# An antibody Fv on the helical surface of AriR

The binder in this series, an antibody Fv, covered a mostly helical surface of AriR, a two-component-system connector protein from Gammaproteobacteria. On that surface, leucines and isoleucines lay among charged and polar side chains, and a short acidic loop joined neighbouring helices. All structures and binding outcomes described here were computed rather than measured.

Target sequence: MMVKMMNTAITQQPDIYSALPDHVLSDYFRHAGDALAEEAMVLGAAIRHILIKGEHINNKNIILSLIQTLEVTDDIVHADVIRKTLEIVVGHTIDDI

Starting design: VH: QVQLVQSGAEVKKPGSSVKVSCKASGYSFGKPLYHWVRQAPGQGLEWMGIILPDMGKAYYNQRFKGRVTITADESTSTAYMELSSLRSEDTAVYYCARRDAGLPESNYWGQGTLVTVSS VL: DIVMTQTPLSLSVTPGQPASISCRSSQSLLEDNGNNYLHWYLQKPGQSPQLLIYKASNRASGVPDRFSGSGSGTDFTLKISRVEAEDVGVYYCMQLVQEPLTFGQGTKLEIK

The two are predicted to dock like this:
Amino acid sequence: MMVKMMNTAITQQPDIYSALPDHVLSDYFRHAGDALAEEAMVLGAAIRHILIKGEHINNKNIILSLIQTLEVTDDIVHADVIRKTLEIVVGHTIDDI
Amino acid sequence: QVQLVQSGAEVKKPGSSVKVSCKASGYSFGKPLYHWVRQAPGQGLEWMGIILPDMGKAYYNQRFKGRVTITADESTSTAYMELSSLRSEDTAVYYCARRDAGLPESNYWGQGTLVTVSS
Amino acid sequence: DIVMTQTPLSLSVTPGQPASISCRSSQSLLEDNGNNYLHWYLQKPGQSPQLLIYKASNRASGVPDRFSGSGSGTDFTLKISRVEAEDVGVYYCMQLVQEPLTFGQGTKLEIK
């Protein structure tokens, strides 16, 4: 599952970003390109999770999804990627959750 | 290993507030996530909320929205939970529980703090 | 909220005999990465809960191998192959897929 998603993520990343209402955030990830490739995959997974649950895609729900993912991850290197992704989204978000 | 020591038992009147502390000692590689869980007498466990001290982010079980505030002080390795507008139904043992991100076996619990709300 | 339902709620076991506790969730706990995000805890009398099994089937450090977890999706089982006196307490399952995090109602294990 995760390996397949990583192998096909580039072709699906634009679709995930187009679903993101925060255009400043989506442009940030698009302009970063390969520099944030792992973080973009984490963000994409969060957005897909929100969509599957039928919830609204917004920065608050993305932050909550990332916190939940961070709680259950079993890999300290992957946890660091999730934390960096969370830092970026929090930095583009005005309000507390 | 990490140890969590909570503040002592409290007796409170309805309508007042309580603030429970949870101090961590020891070391770990992972960044902490602190949960607060309560247990009414003879009842099961109820999740109240979580804080990520390094990000300064907390979020709450909506059942407690507006009454619970979870904070942390990284300089003292201490997490806090404050519950306001206390009712008799809030009588419970309050636990802090910690997990370290990326370390799935990490699970540390404080000894619990009995809060009794009575008139 | 994801409802977690444990059966039985109470269990009396002769020492040395097996025990089995069921936990069912109202929604799948299987995530896209193939892991089931369900933990089992034991709360011994007068103590805080302690982690027994994480992610459905992994024993926590220091937990005897007579404890095992199994299941996937919505149905999970905790088994104790040979119950000992120190196993007395209340067993809880907990889901970590959706907030609020929720526990089963608990299964009290007693020695006959």

Binder residues carry the prefix H: for the heavy chain or L: for the light chain, and residues without a prefix belong to the target. Numbering is sequential along each chain and follows no antibody scheme. Each step made one mutation in the working design, the best variant up to that point, and was compared with it.

## CDR-H1 and CDR-H2 against the helices

The first step was H:Leu52Ala, in CDR-H2, where the leucine had no consistent contact with the target. Compared with the working design, the variant showed about the same predicted affinity, and it was not kept. Alanine made no consistent contact either, although the binder shifted and brought H:Asp54 near the similarly charged Glu87. The leucine seemed to contribute little at this stage.

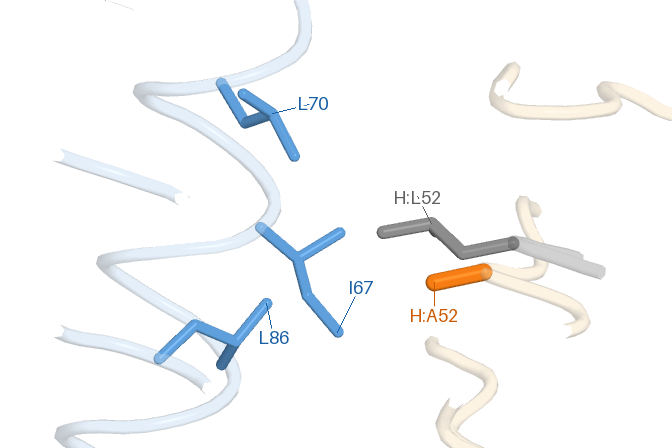
H:Leu52Ala, with the old side chain in gray, the new one in orange, and target residues Ile67, Leu70 and Leu86 in blue. These views use one predicted model apiece and draw its polar contacts as dashes; the text counts only contacts that most of the models share.

H:Leu33Lys changed a CDR-H1 leucine that also lacked a lasting contact. With this mutation, the binder was predicted to bind far worse, so leucine stayed. The variant could not be placed on the target with confidence, which left no contacts to explain the loss. One possibility was that a charge fitted poorly so near the hydrophobic Leu70.

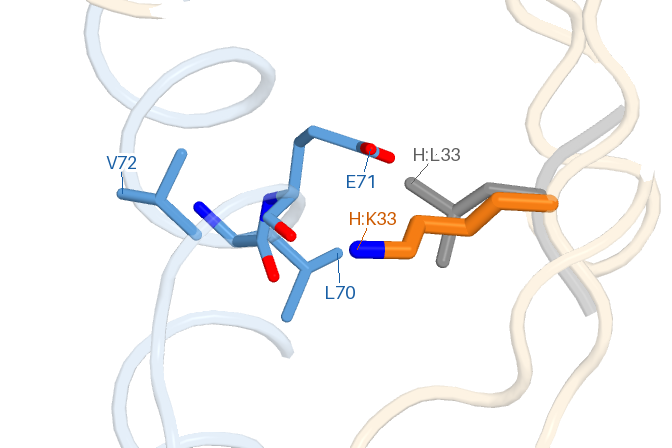
H:Leu33Lys, laid onto the earlier design's pose, with target residues Leu70, Glu71 and Val72.

H:Lys31Val replaced a lysine in the same loop that had no regular partner on the target. Weighed against the working design, the variant was predicted to bind better, and it became the new working design. Valine rested against Leu70 and Arg83, and the binder shifted: H:Leu33 met Leu70, H:Tyr59 met Ile63, and H:Arg99 hydrogen-bonded to the backbone of Glu71. A compact nonpolar side chain probably suited the leucine and the arginine's hydrocarbon stem better than another positive charge did.

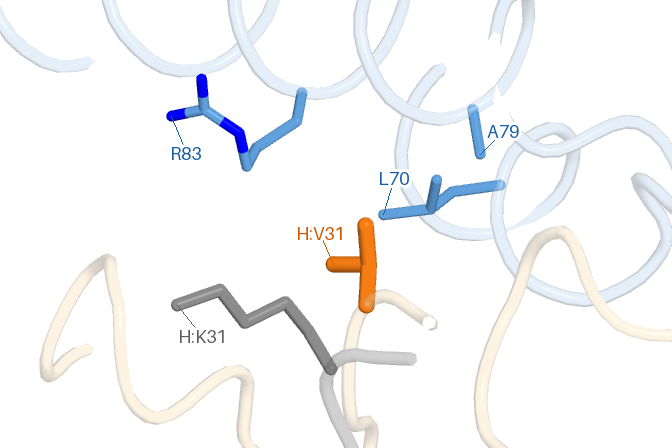
H:Lys31Val with target residues Leu70, Ala79 and Arg83.

H:Met55Thr shortened a CDR-H2 side chain that lay against Leu86 and Glu87. When the binder took on this mutation, its predicted engagement was about preserved, and methionine stayed. Threonine kept those neighbours and added Val90, while H:Asp54 came close to the like charge of Glu87. The site apparently did not need methionine's length.

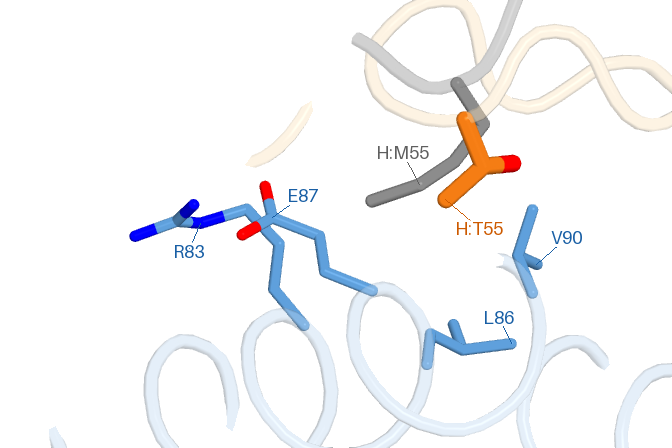
H:Met55Thr with target residues Arg83, Leu86, Glu87 and Val90.

H:Lys57His altered a CDR-H2 lysine that touched Val90 and formed a salt bridge with Asp95. The computed outcome was a much looser binder, which was set aside. Histidine still touched Val90, but the salt bridge was gone. Being shorter and mostly uncharged, it may have given up that attraction without gaining any packing of its own in return.

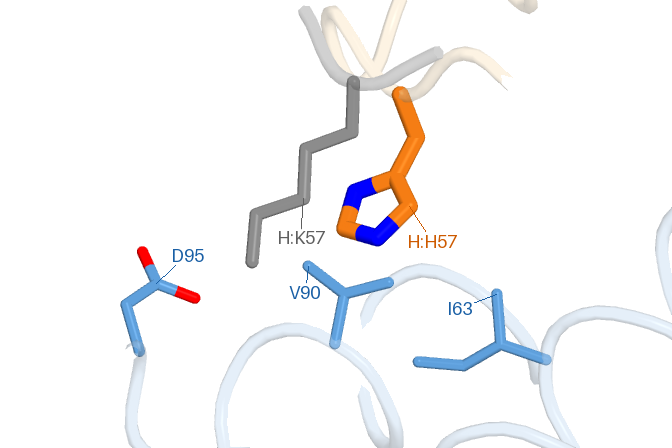
H:Lys57His with target residues Ile63, Val90 and Asp95.

## CDR-L3 and the loops around Ile76

L:Gln98Arg changed a CDR-L3 glutamine that only grazed Lys53 and Gln68. Relative to the working design, the variant showed little change in predicted affinity and was not carried forward. Arginine merely brushed Lys53, which suggested a peripheral position. Elsewhere, H:Lys57 gained a salt bridge with Asp96 and H:Tyr59 met Ile97, so added contacts did not necessarily mean a better prediction.

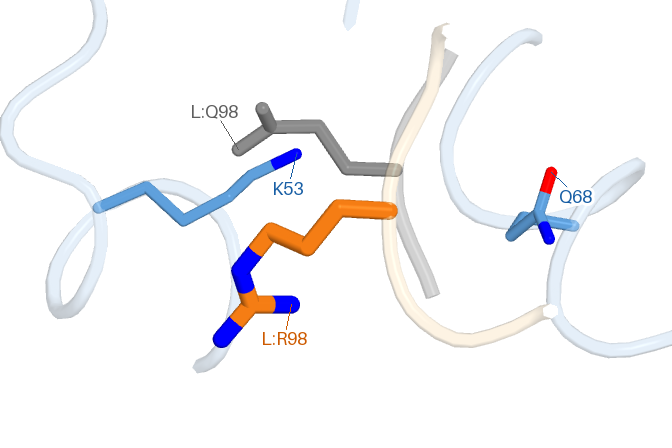
L:Gln98Arg with target residues Lys53 and Gln68.

H:Ala101Thr enlarged a CDR-H3 alanine that sat against Leu70. With threonine there, the binder was expected to bind far worse, and alanine was retained. No reliable bound arrangement emerged, so the cause was uncertain. A space suited to a methyl group may have been too tight for a branched, partly polar side chain.

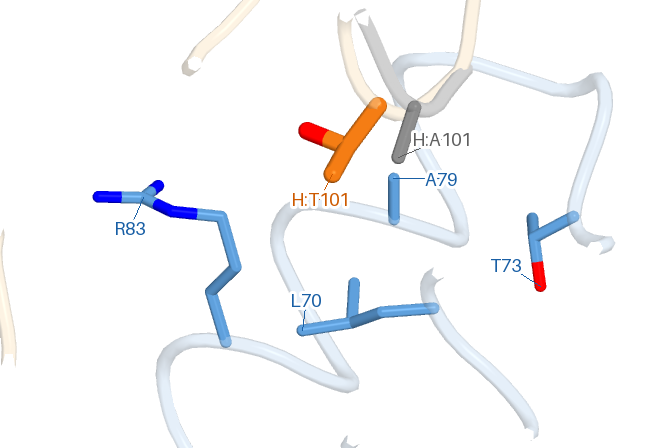
H:Ala101Thr with target residues Leu70, Thr73, Ala79 and Arg83.

H:Phe29Asp replaced a CDR-H1 phenylalanine that had only a glancing contact with Ile76. The variant's modelled binding was judged roughly equivalent to that of the working design, which stayed unchanged. Aspartate touched Ile76 just as lightly. Even this sharp change in chemistry mattered little, probably because the position lay at the edge of the interface.

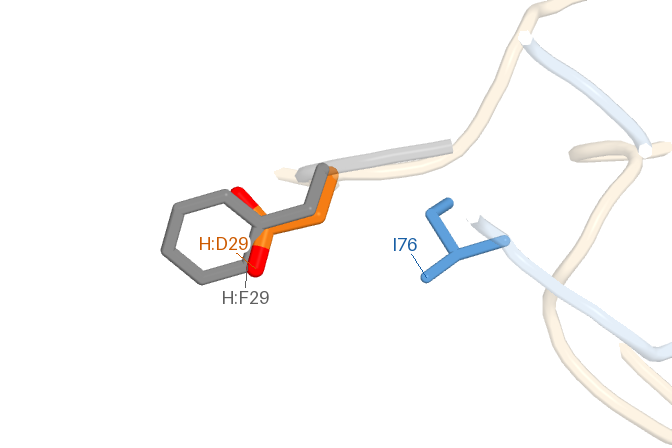
H:Phe29Asp with target residue Ile76.

H:Gly102Ile added a side chain to a CDR-H3 glycine whose backbone hydrogen-bonded to the backbones of Thr73 and Ile76. Once the binder took on isoleucine, its predicted engagement was impaired, and glycine stayed. The binder sat differently, with no lasting contact at this position. Backbone pairing requires a close approach, which a bulky branched residue probably obstructed.

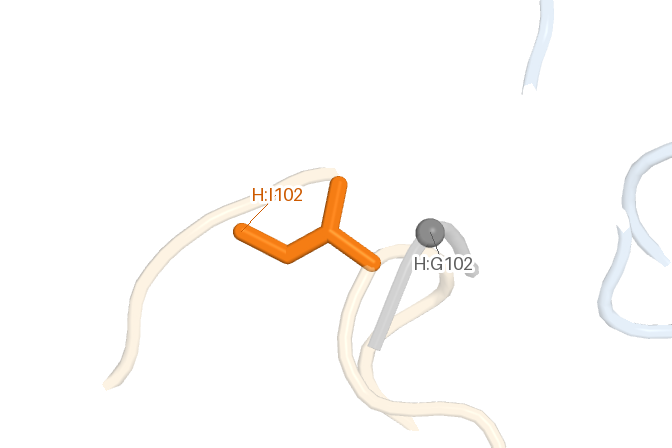
H:Gly102Ile, with the old binder laid onto the new pose.

L:Glu99Phe exchanged a CDR-L3 glutamate that lay against Gln68. The prediction was a far tighter binder, and it became the working design. Phenylalanine kept the Gln68 contact and also reached Leu64 and Ile67. In the heavy chain, H:Leu52 moved from Ile67 to Leu70 and Leu86, and H:Tyr59 left Ile63 and Ile67. The ring likely covered a hydrophobic stretch of helix that a carboxylate, which is costly to remove from water, had matched poorly.

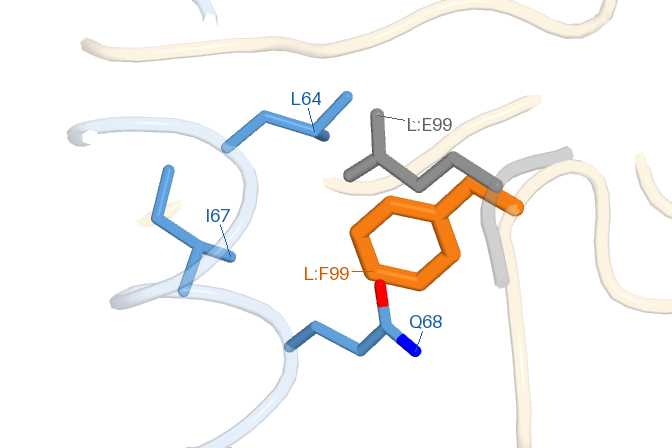
L:Glu99Phe with target residues Leu64, Ile67 and Gln68.

## The Arg83 helix and the edge near His49

H:Met55Val returned to the CDR-H2 methionine, which now touched Arg83, Leu86 and Glu87. In comparison with the working design, the variant showed no clear change in predicted affinity and was not adopted. Valine contacted Leu86 and Val90, while neighbouring residues gained some contacts and lost others. One packing arrangement seemed to have replaced another of similar worth.

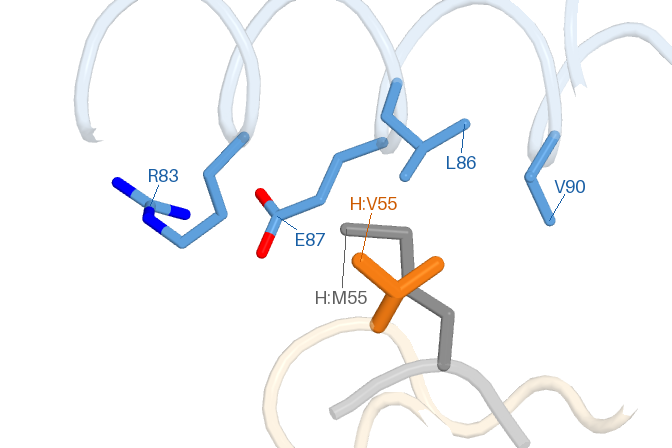
H:Met55Val with target residues Arg83, Leu86, Glu87 and Val90.

L:Glu31Thr removed the charge from a CDR-L1 position that just reached His49. With this mutation, the binder was predicted to bind about equally well, so glutamate remained. Threonine had no persistent contact with the target, suggesting that the light touch on His49 had been worth little.

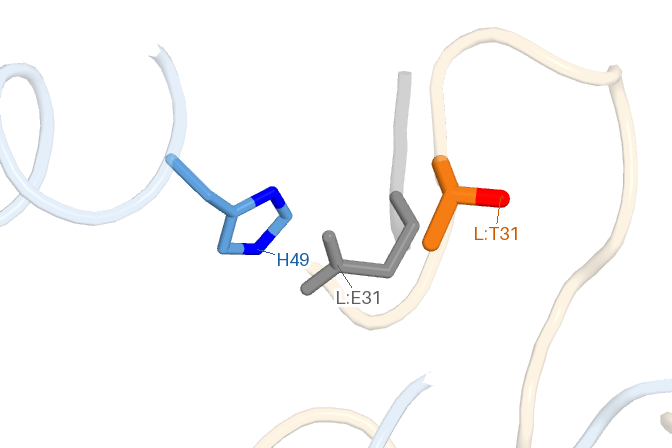
L:Glu31Thr with target residue His49.

H:Val31Ile lengthened the CDR-H1 valine, which in this working design rested on Arg83. Set against that design, the variant's computed binding was judged about equal, and valine stayed. Isoleucine reached Leu70 and Ala79 as well as Arg83, but H:Gly102 lost a backbone hydrogen bond to Asp75 and H:Leu52 left Leu86. Either branched nonpolar residue appeared to serve, with no net return on the extra carbon.

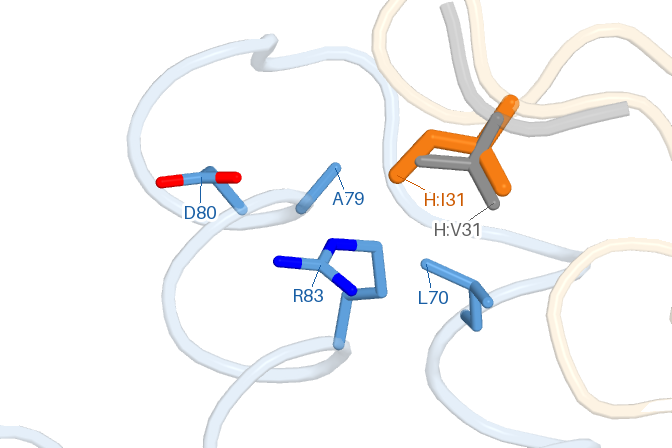
H:Val31Ile with target residues Leu70, Ala79, Asp80 and Arg83.

H:Met55Ile again replaced the methionine lying against Arg83, Leu86 and Glu87. With isoleucine, the binder's modelled engagement was essentially preserved, and the working design stood. The new side chain touched Leu86, Glu87 and Val90. Since threonine, valine and isoleucine had each roughly matched methionine, this patch seemed to accept uncharged side chains of several shapes.

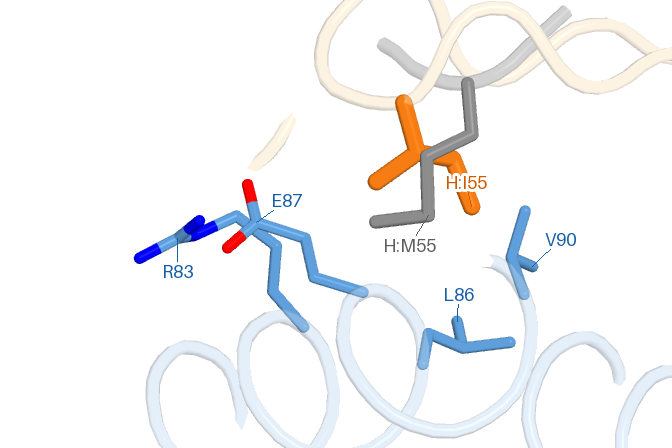
H:Met55Ile with target residues Arg83, Leu86, Glu87 and Val90.

## Heavy-chain contacts at Glu71 and Val90

H:His35Leu changed a CDR-H1 histidine that hydrogen-bonded to Glu71. The computed result was a far looser binder, so histidine was kept. Leucine scarcely reached Glu71, and the contacts of H:Gly102 with Asp75 and of H:Leu52 with Leu86 disappeared. A leucine side chain cannot form hydrogen bonds, so the mutation probably deprived the target's carboxylate of a needed polar partner.

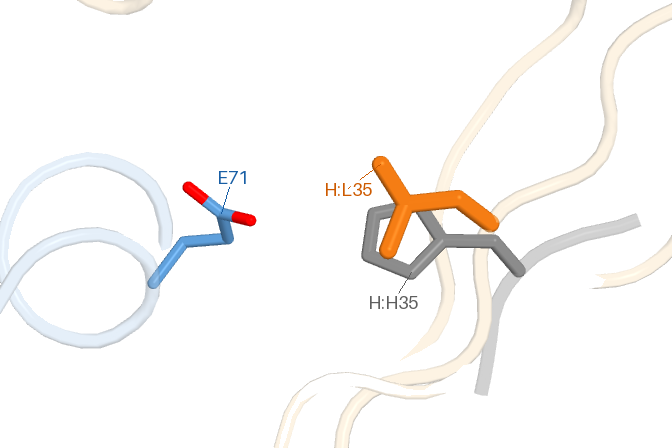
H:His35Leu with target residue Glu71.

H:Lys57Tyr revisited the CDR-H2 lysine, which by now touched Val90 without its earlier salt bridge. Compared with the working design, the variant showed a gain in predicted affinity and was carried forward. Tyrosine spanned Ile63, Ile67 and Val90, and among other adjustments H:Leu52 returned to Ile67 and H:Pro104 met Asp74. The larger ring probably bridged hydrophobic residues that histidine had not reached, although histidine had been tried in an earlier design with a salt bridge to lose.

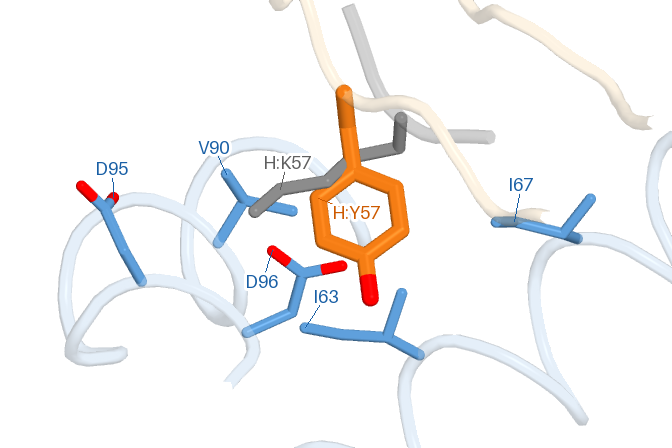
H:Lys57Tyr with target residues Ile63, Ile67, Val90, Asp95 and Asp96.

## The interface as a whole

The best design of the series combined H:Lys31Val, L:Glu99Phe and H:Lys57Tyr. It was predicted to bind far better than the starting design, and its interface was modelled with confidence.

Final design: VH: QVQLVQSGAEVKKPGSSVKVSCKASGYSFGVPLYHWVRQAPGQGLEWMGIILPDMGYAYYNQRFKGRVTITADESTSTAYMELSSLRSEDTAVYYCARRDAGLPESNYWGQGTLVTVSS VL: DIVMTQTPLSLSVTPGQPASISCRSSQSLLEDNGNNYLHWYLQKPGQSPQLLIYKASNRASGVPDRFSGSGSGTDFTLKISRVEAEDVGVYYCMQLVQFPLTFGQGTKLEIK

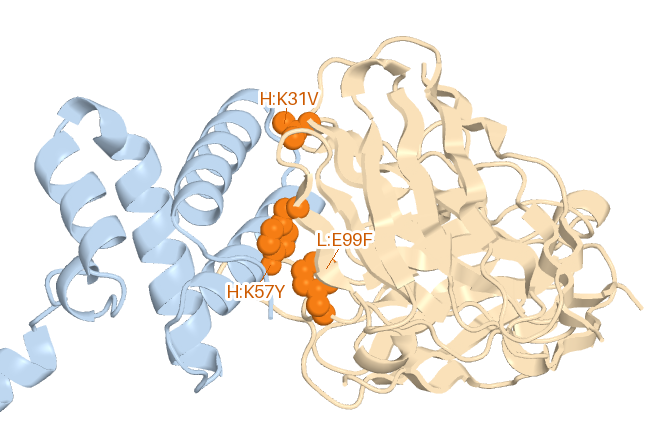
The final complex, with the target in pale blue, the binder in pale orange, and the side chains changed by H:Lys31Val, H:Lys57Tyr and L:Glu99Phe as orange spheres.

The predictions favored covering the target's hydrophobic helix surfaces with uncharged side chains. They preferred aromatic rings at L:Phe99, over Leu64, Ile67 and Gln68, and at H:Tyr57, across Ile63, Ile67 and Val90. Near Leu70, Ala79 and Arg83, they preferred a branched nonpolar residue, either H:Val31 or isoleucine.

Around the acidic loop, they favored polar partners and a close fit: H:His35 to hydrogen-bond with Glu71, the small H:Ala101 against Leu70, and H:Gly102 to pair with the target's backbone. H:Arg99 and L:Lys55 formed salt bridges with Asp74 in the final model, although no step tested them. H:Met55, H:Phe29, L:Glu31 and L:Gln98 tolerated the replacements tried without clear gain. So did H:Leu52, but it was tested only before it had settled against the target.

The predictions argued against lysine in place of H:Leu33, histidine at the position of H:Tyr57, a nonpolar replacement for H:His35, and added bulk at H:Ala101 or H:Gly102.